# Designing an antibody Fv against a helix-turn-helix domain protein

The target is a helix-turn-helix domain protein from Eubacteriales: MQRRETAWERVPVVMDLSYAAILLGVSLDRLRKLAQRGEFPAFKVGKLWRVNKTDMLFYIQKQVKTS

The starting Fv, numbered sequentially within VH and VL: VH: QVQLPESGPRLVKPSETLSLTCSVSGEKIGKGFKLWTWIRQHPGKGLEWIGNILRQGLAFYSPSLKTRLTISIDTSKNQFYLRLNSATAADTAVYYCARHGENNGDDDDGTDAMDVWGQGTTVTVSS VL: DIVMTQSPLSLPVTPGEPASISCRSSQSYVLPNGKNLIDWYLQKPGQSPQLLIYLASNRASGVPDRFSGSGSGTYFTLKISRVEAEDVGVYYCMQSPIELSTFGQGTKVEIK

The two are predicted to dock like this:
């Protein structure tokens, strides 16, 4: 199935964790667990996890090195 | 061994869409965080990065081309694609696909570079 | 926009002698671990480019040890300790962040 692209320029400066999970192709539950362990660069505003676009970019860049 | 042959029409008329396919073999493009990349080289000129895409469809585009450019991916066919709208003679080039990222040798940091390239395909935009 | 400037653009060499190519970026790109996202590629006549150096100084698999990369920040160098006839072609540096990769103009190395 051909996937519809998301251009990086259209990614919001701050996103919720569910959107970050979609972009990374991982389950929200898995990404929440990584965030809770400090292994994903998310932060809380109240009870909600948020992700900065810049931190997302560095996370992706780091993952490209992993085989 | 990973291979990335490019395919598509070799002659494109001005104003039409330039469309290319990269068919990946020896590796599944739906796995991992590699960037599947397009590069071009105009006749007698240097290399120009066009853009890349992650397996989920997150794409990064060259600013000079982004208004005309779409890169897409189909993990079930193990292919990714280049579409460049409103072609002009300035788009005449050899087009390469490449893989960005692979762990190479004993370095724990892995390879953050384009370590596998296709053979290239020449596209001419001409009446 | 990032601009990568190579020097020289043309480099005639005598086999057995050293060669050096420089690359200057308009902006540095350094990973949190201090590593520079600078690659070097060689395009031999009639061939696709091939990776020589990544992260400024790491040789790719199968690349002879006569090739070395160094530098940091905005200034980087590729050195060939003893040029061989098979080393002819065009050398490109590249600053390679995934969101915007930029090649230098290329340095044509040829036997004089």
């Amino acid at each position: 199935m051909q996937r519809r692209e998301t251009a990086w320029e259209r990614v919001p400066v701050v996103m919720d964790l569910s959107y970050a999970a979609i972009l990374l192709g991982v389950s929200l539950d898995r990404l929440r667990k990584l965030a809770q362990r400090g292994e994903f660069p998310a932060f809380k505003v109240g009870k909600l996890w948020r992700v900065n676009k810049t931190d997302m970019l560095f996370y992706i860049q780091k993952q490209v090195k992993t085989s | 061994q990973v291979q990335l042959p490019e395919s598509g029409p070799r002659l494109v008329k001005p104003s039409e869409t330039l469309s290319l396919t990269c068919s990946v073999s020896g590796e599944k493009i739906g796995k991992g965080f590699k960037l599947w990349t397009w590069i071009r080289q105009h006749p007698g000129k240097g290399l120009e990065w066009i853009g890349n895409i992650l397996r989920q469809g997150l794409a990064f585009y060259s600013p000079s081309l982004k208004t005309r450019l779409t890169i897409s991916i189909d993990t079930s066919k193990n292919q990714f694609y280049l579409r460049l709208n409103s072609a002009t003679a300035a788009d005449t080039a050899v087009y390469y696909c490449a893989r960005h990222g692979e762990n190479n040798g004993d370095d724990d940091d892995g390879t953050d570079a384009m370590d596998v390239w296709g053979q290239g395909t020449t596209v001419t935009v001409s009446s | 926009d990032i601009v990568m400037t190579q020097s020289p653009l043309s480099l005639p060499v005598t086999p057995g002698e050293p060669a050096s190519i420089s690359c200057r970026s308009s902006q540095s790109y350094v990973l949190p671990n201090g590593k520079n996202l600078i690659d070097w590629y060689l395009q031999k006549p009639g061939q696709s480019p091939q990776l020589l150096i990544y992260l400024a100084s790491n040789r790719a698999s199968g690349v002879p040890d006569r090739f070395s990369g160094s530098g940091s920040g905005t200034y980087f160098t590729l050195k060939i300790s003893r040029v061989e006839a098979e080393d002819v072609g065009v050398y490109y540096c590249m600053q390679s962040p995934i969101e915007l990769s930029t090649f230098g103009q290329g340095t044509k190395v040829e036997i004089k």

Every structure here is a computed model, and every binding outcome is a prediction rather than a measurement.

## Trial 1

VL Y29L replaces a CDR-L1 tyrosine that only grazes target Phe58 and Gln61. The variant's engagement with the target is predicted to fade sharply. No reliable binding arrangement emerges. Such marginal contacts hardly explain the loss, so the ring may instead support its own loop.

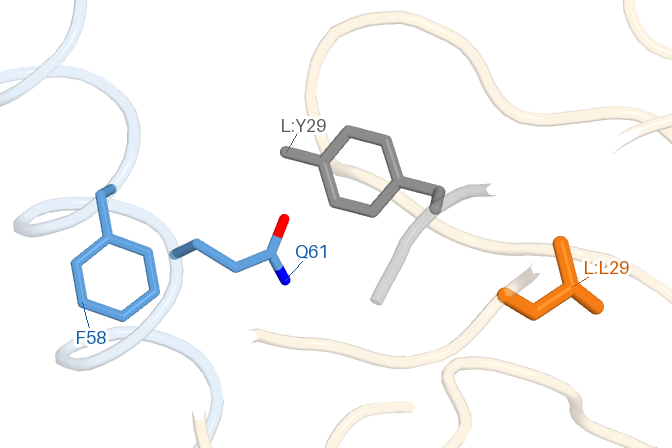
VL Y29L beside target Phe58 and Gln61, with the old side chain gray, the new one orange and target residues blue. These views use one predicted model apiece and draw its polar contacts as dashes; only those that persist from model to model count as bonds in the text.

## Trial 2

VH R55K alters a CDR-H2 residue brushing target Arg3, Leu24 and Gly25, while VL N33D alters a CDR-L1 residue brushing Lys65. Predicted binding is improved, and this pair becomes the running best. VH Lys55 rests against target Gly25, and VL Asp33 forms a salt bridge with Lys65. Charge pairing plausibly helps, though neither mutation is tested alone.

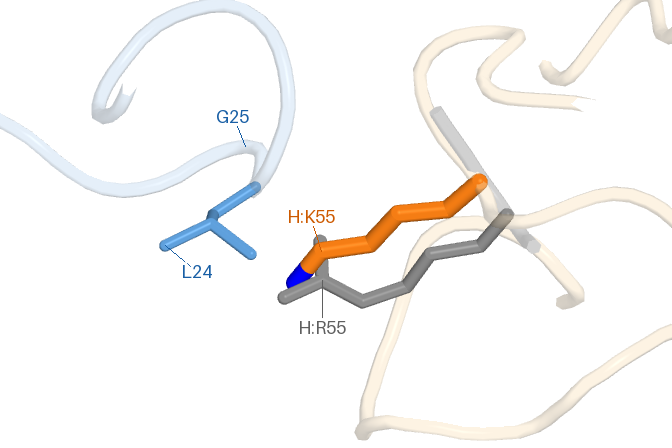
VH R55K beside target Leu24 and Gly25.

## Trial 3

VH Q56P replaces a glutamine that hydrogen-bonds to target Arg4 and meets Gly25; VH A113Y enlarges a CDR-H3 residue without steady contact. My read on the prediction: probably no real difference in affinity, so neither is kept. VH Tyr113 reaches target Lys65, but VH Pro56 loses the hydrogen bond. The effects may cancel.

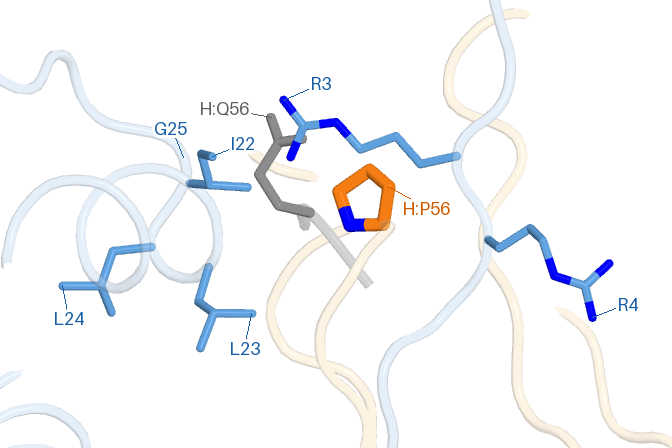
VH Q56P near target Arg3, Arg4 and Gly25.

## Trial 4

VH K55R, F60Y and Y61F accompany VL Y29L. In CDR-H2, VH Lys55 touches target Gly25, VH Phe60 covers Trp8 and Leu57, and VH Tyr61 hydrogen-bonds to Glu5. The computed strength of binding shrinks greatly, and the complex cannot be modelled reliably. VL Y29L, damaging alone earlier, could suffice to explain this.

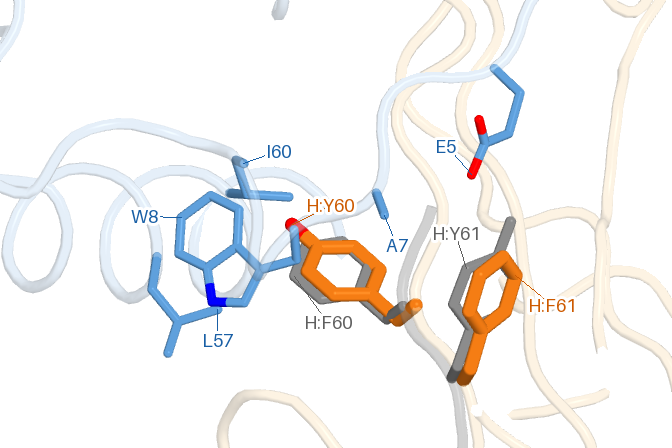
VH F60Y and Y61F overlaid on the earlier complex, near target Glu5, Trp8 and Leu57.

## Trial 5

VH Y61W and VL D33V change the partners of target Glu5 and Lys65, respectively. Following these mutations, the modelled complex shows impaired binding. VH Trp61 hydrogen-bonds to target Glu9 instead, while VL Val33 makes no lasting contact. Losing the salt bridge is one plausible cost.

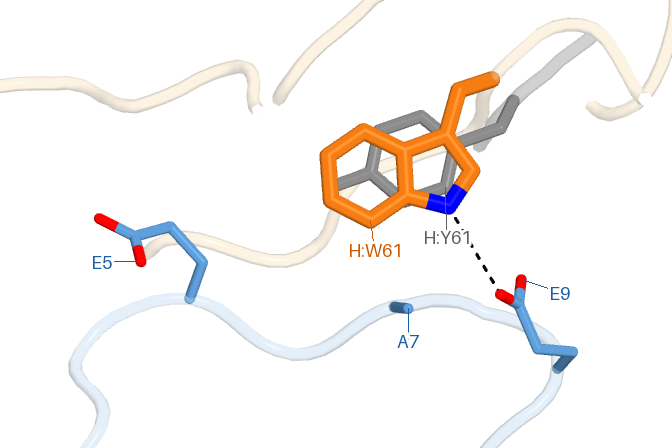
VH Y61W with target Glu5, Ala7 and Glu9.

## Trial 6

VH L58M, F60L and G110L come with VL D33N. VH Leu58 and Phe60 both contact target Trp8, VH Gly110 skims the target's C-terminus, and VL Asp33 pairs with Lys65. This variant is expected to bind far less tightly than the running best. It finds no dependable placement; disturbed packing around Trp8 and the lost charge may both contribute.

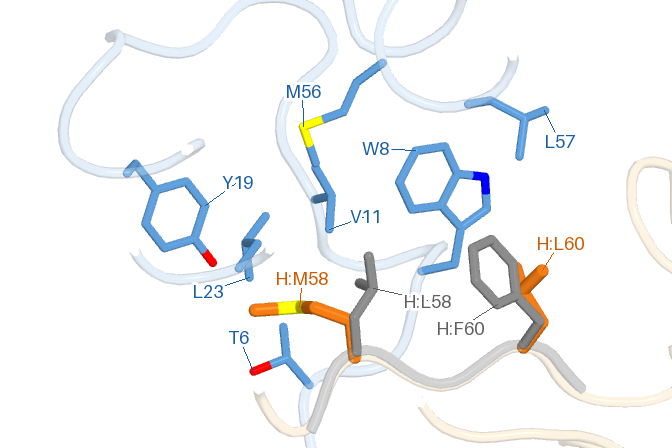
VH L58M and F60L overlaid on the earlier complex, near target Trp8, Leu23 and Leu57.

## Trial 7

VH F33I, I53T and A59P join VL L31P. VH Phe33 lies against target Leu24 and Gln63, and VH Ala59 makes backbone hydrogen bonds with Thr6 and Trp8; the other two make only glancing contact. Predicted engagement fades severely, leaving no trustworthy arrangement. Proline lacks a backbone NH, so VH A59P may break the strand-like pairing.

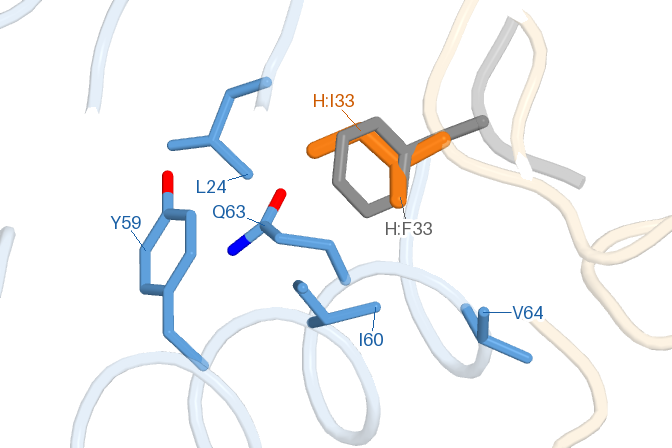
VH F33I near target Leu24, Tyr59 and Gln63.

## Trial 8

VH F60W enlarges the ring against target Trp8 and Leu57, and VL I98F replaces a CDR-L3 isoleucine against Leu57, Ile60 and Gln61. Computed binding is greatly impaired. The model settles on no clear placement, perhaps because two bulkier side chains crowd the same helix face.

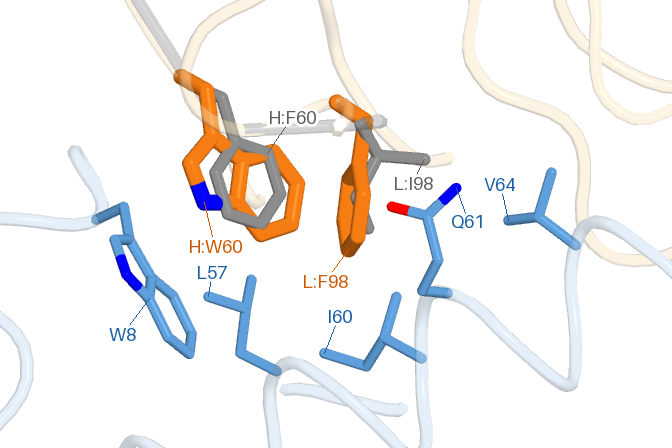
VL I98F and VH F60W with target Trp8, Leu57, Ile60 and Gln61.

## Trial 9

VH I53L changes a residue just reaching target Arg4, and VH L58N one nestled against Trp8 and Leu23. My read on the prediction: probably a large loss in affinity. No convincing complex forms. A polar amide likely suits this hydrophobic patch poorly, although VH I53L may share responsibility.

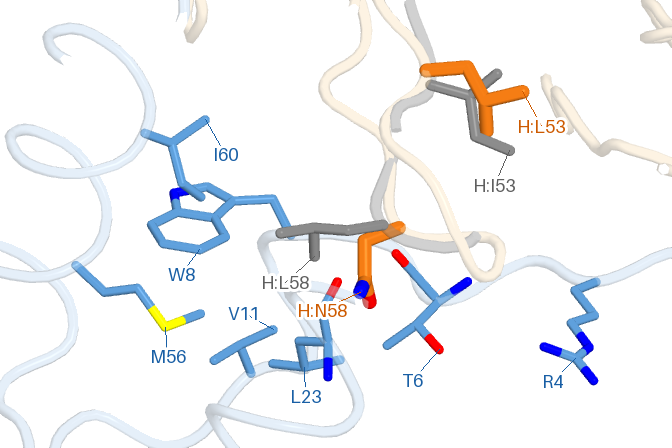
VH L58N and I53L overlaid on the earlier complex, near target Arg4, Trp8 and Leu23.

## Trial 10

VH A59S changes the backbone partner of target Thr6 and Trp8; VH D107N neutralizes a CDR-H3 residue without steady contact. The predicted strength of binding shrinks. VH Ser59 keeps the pairing, but hydrogen bonds to target Arg4 and Glu5 disappear elsewhere. Contacts at the mutated positions do not explain the decline.

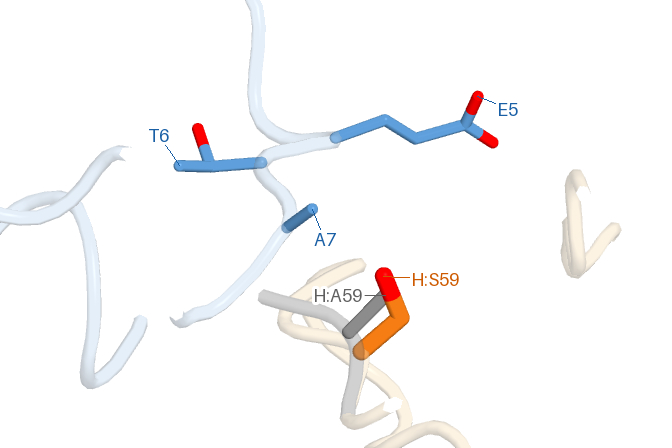
VH A59S beside target Glu5, Thr6 and Ala7.

## Trial 11

VH K55Q, Q56V and G110Y accompany VL S96D. The first two positions touch target Gly25, with VH Gln56 also bonding to Arg4; the others skim the target's C-terminus and Gln61. The modelled complex shows impaired binding. VH Tyr110 gains target Lys62 and Lys65, but looser contact at VH positions 55 and 56 may outweigh that.

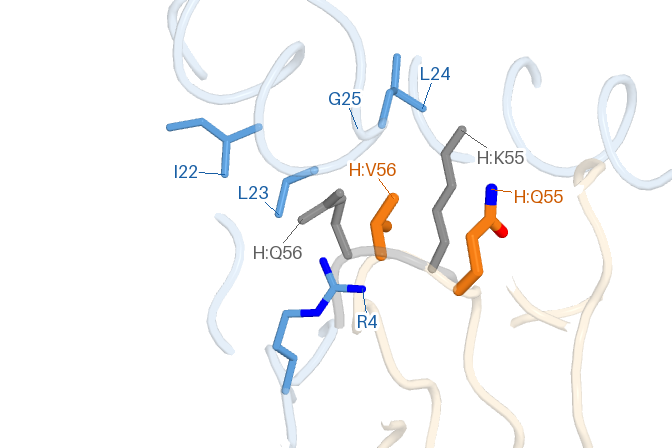
VH Q56V and K55Q near target Arg4, Leu24 and Gly25.

## Trial 12

VH G57I, A59T and E102P come with VL P32R. VH Gly57 and Ala59 pair with the target backbone at Thr6, the latter also at Trp8; the other two currently lack steady contacts. This variant is expected to bind far more tightly than the running best, and replaces it.

The backbone pairing survives. VH Ile57 adds packing against target Leu23, while VH Thr59 meets Glu5 and hydrogen-bonds to the backbone of Thr6 and Ala7. VH Pro102 grazes target Val64, and VL Arg32 forms a salt bridge with Asp55 and leans on Phe58. Beta-branched residues favor extended backbones and may reinforce the pairing, but no single mutation can take the credit.

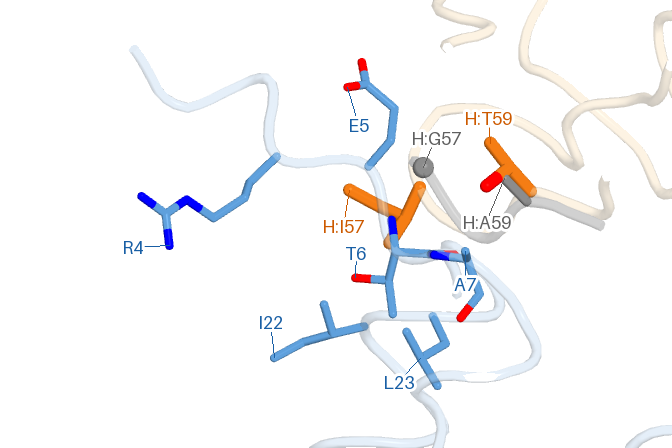
VH A59T and G57I with target Glu5, Thr6, Ala7 and Leu23.

## Trial 13

VH F33G, K34H and G110A join VL D33Q. VH Phe33 now covers target Leu24, Tyr59 and Gln63; the others touch little or nothing, with VL Asp33 only brushing Lys62. Predicted engagement fades sharply. The binder shifts, none of the new residues holds a contact, and packing on target Ile60 and Val64 is reduced. The missing ring may have been an anchor.

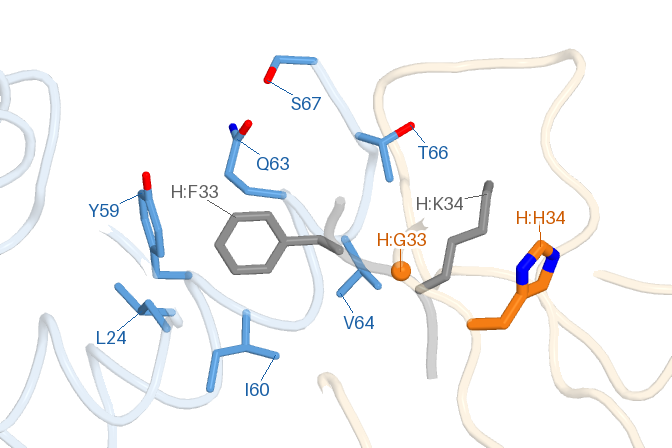
VH F33G and K34H near target Leu24, Tyr59 and Gln63.

## Trial 14

VH K34T changes a CDR-H1 lysine with no persistent target contact. Modelled binding is impaired. Threonine has none either, so direct contacts offer no explanation; loop shape or overall charge might matter.

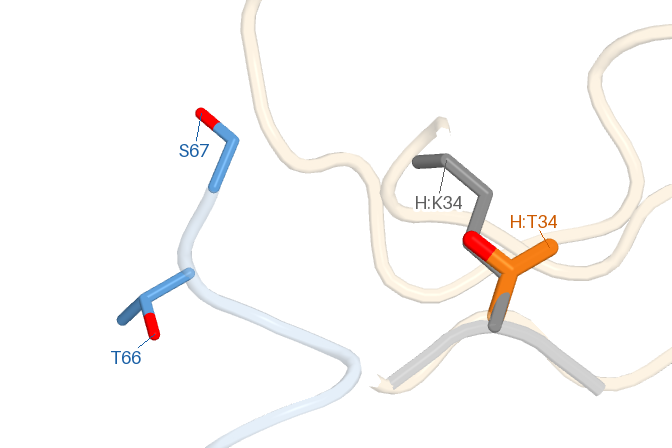
VH K34T with target Thr66 and Ser67.

## Trial 15

VH A113Y returns alone, at an alanine still without steady contact. My read on the prediction: probably a gain in affinity, and the mutation is carried forward. VH Tyr113 lies against target Val64 and Lys65, its ring presumably covering nonpolar surface beyond alanine's reach. VH Q56P may have masked this benefit in trial 3, though the background also differs.

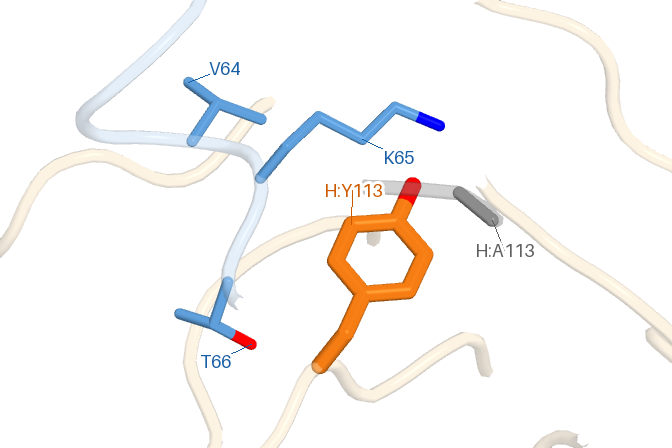
VH A113Y near target Val64 and Lys65, with the earlier binder overlaid on the new complex.

## Trial 16

VH L35F, L54I and P102V accompany VL I98Q. VH Leu35 and Pro102 contact target Val64, VH Leu54 meets Ile60, and VL Ile98 covers Ile60 and Gln61. The computed strength of binding shrinks greatly. VH Phe35 adds target Ile60 and VH Val102 moves to Ser67, while VH Ile54 and VL Gln98 scarcely reach the helix. Poorer hydrophobic fit is a likely cause.

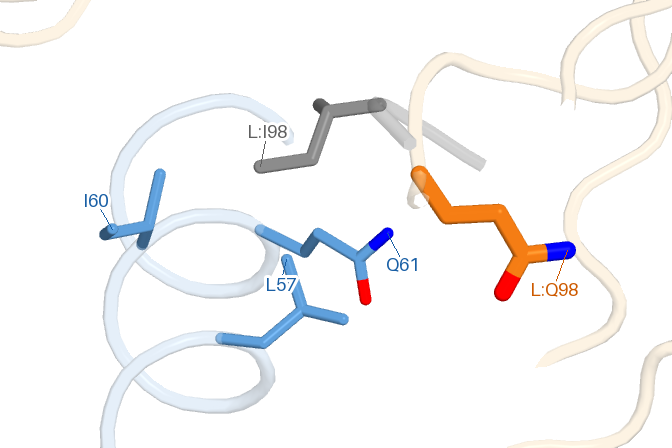
VL I98Q beside target Leu57, Ile60 and Gln61.

## What this target wants

The overall best design comes from trial 15 and is predicted to bind far better than the start. It carries VH R55K, G57I, A59T, E102P and A113Y, plus VL P32R and N33D.

Its sequence: VH: QVQLPESGPRLVKPSETLSLTCSVSGEKIGKGFKLWTWIRQHPGKGLEWIGNILKQILTFYSPSLKTRLTISIDTSKNQFYLRLNSATAADTAVYYCARHGPNNGDDDDGTDYMDVWGQGTTVTVSS VL: DIVMTQSPLSLPVTPGEPASISCRSSQSYVLRDGKNLIDWYLQKPGQSPQLLIYLASNRASGVPDRFSGSGSGTYFTLKISRVEAEDVGVYYCMQSPIELSTFGQGTKVEIK

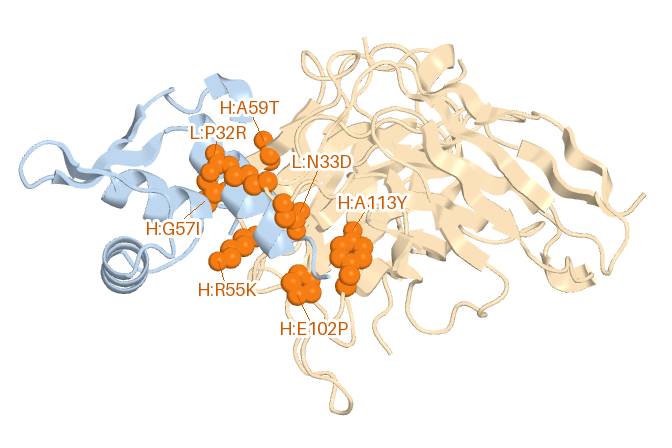
The final complex, with the target pale blue, the binder pale orange and side chains that differ from the start as orange spheres.

The predictions favor a CDR-H2 backbone paired with target Thr6 and Trp8, with beta-branched VH Ile57 and Thr59 alternating with hydrophobic VH Leu58 and Phe60. Along the target helix bearing Ile60 and Val64, they favor aliphatic VH Leu35, VH Leu54 and VL Ile98, plus aromatic rings at VH positions 33 and 113. Only VH A113Y shows its benefit in isolation.

Around this core, the models favor complementary charges. In the final complex, VL Arg32 pairs with target Asp55, VL Asp33 with Lys62, VL Asp39 with Lys65, and VH Lys66 with Glu9.

Mostly from combined mutations, the predictions argue against proline in the paired strand, polar replacements at VH Leu58 or VL Ile98, enlarging VH Phe60 and VL Ile98 together, and removing the VH Phe33 ring. They also favor keeping VL Tyr29 and VH Lys34: a residue with little target contact is not necessarily free to change.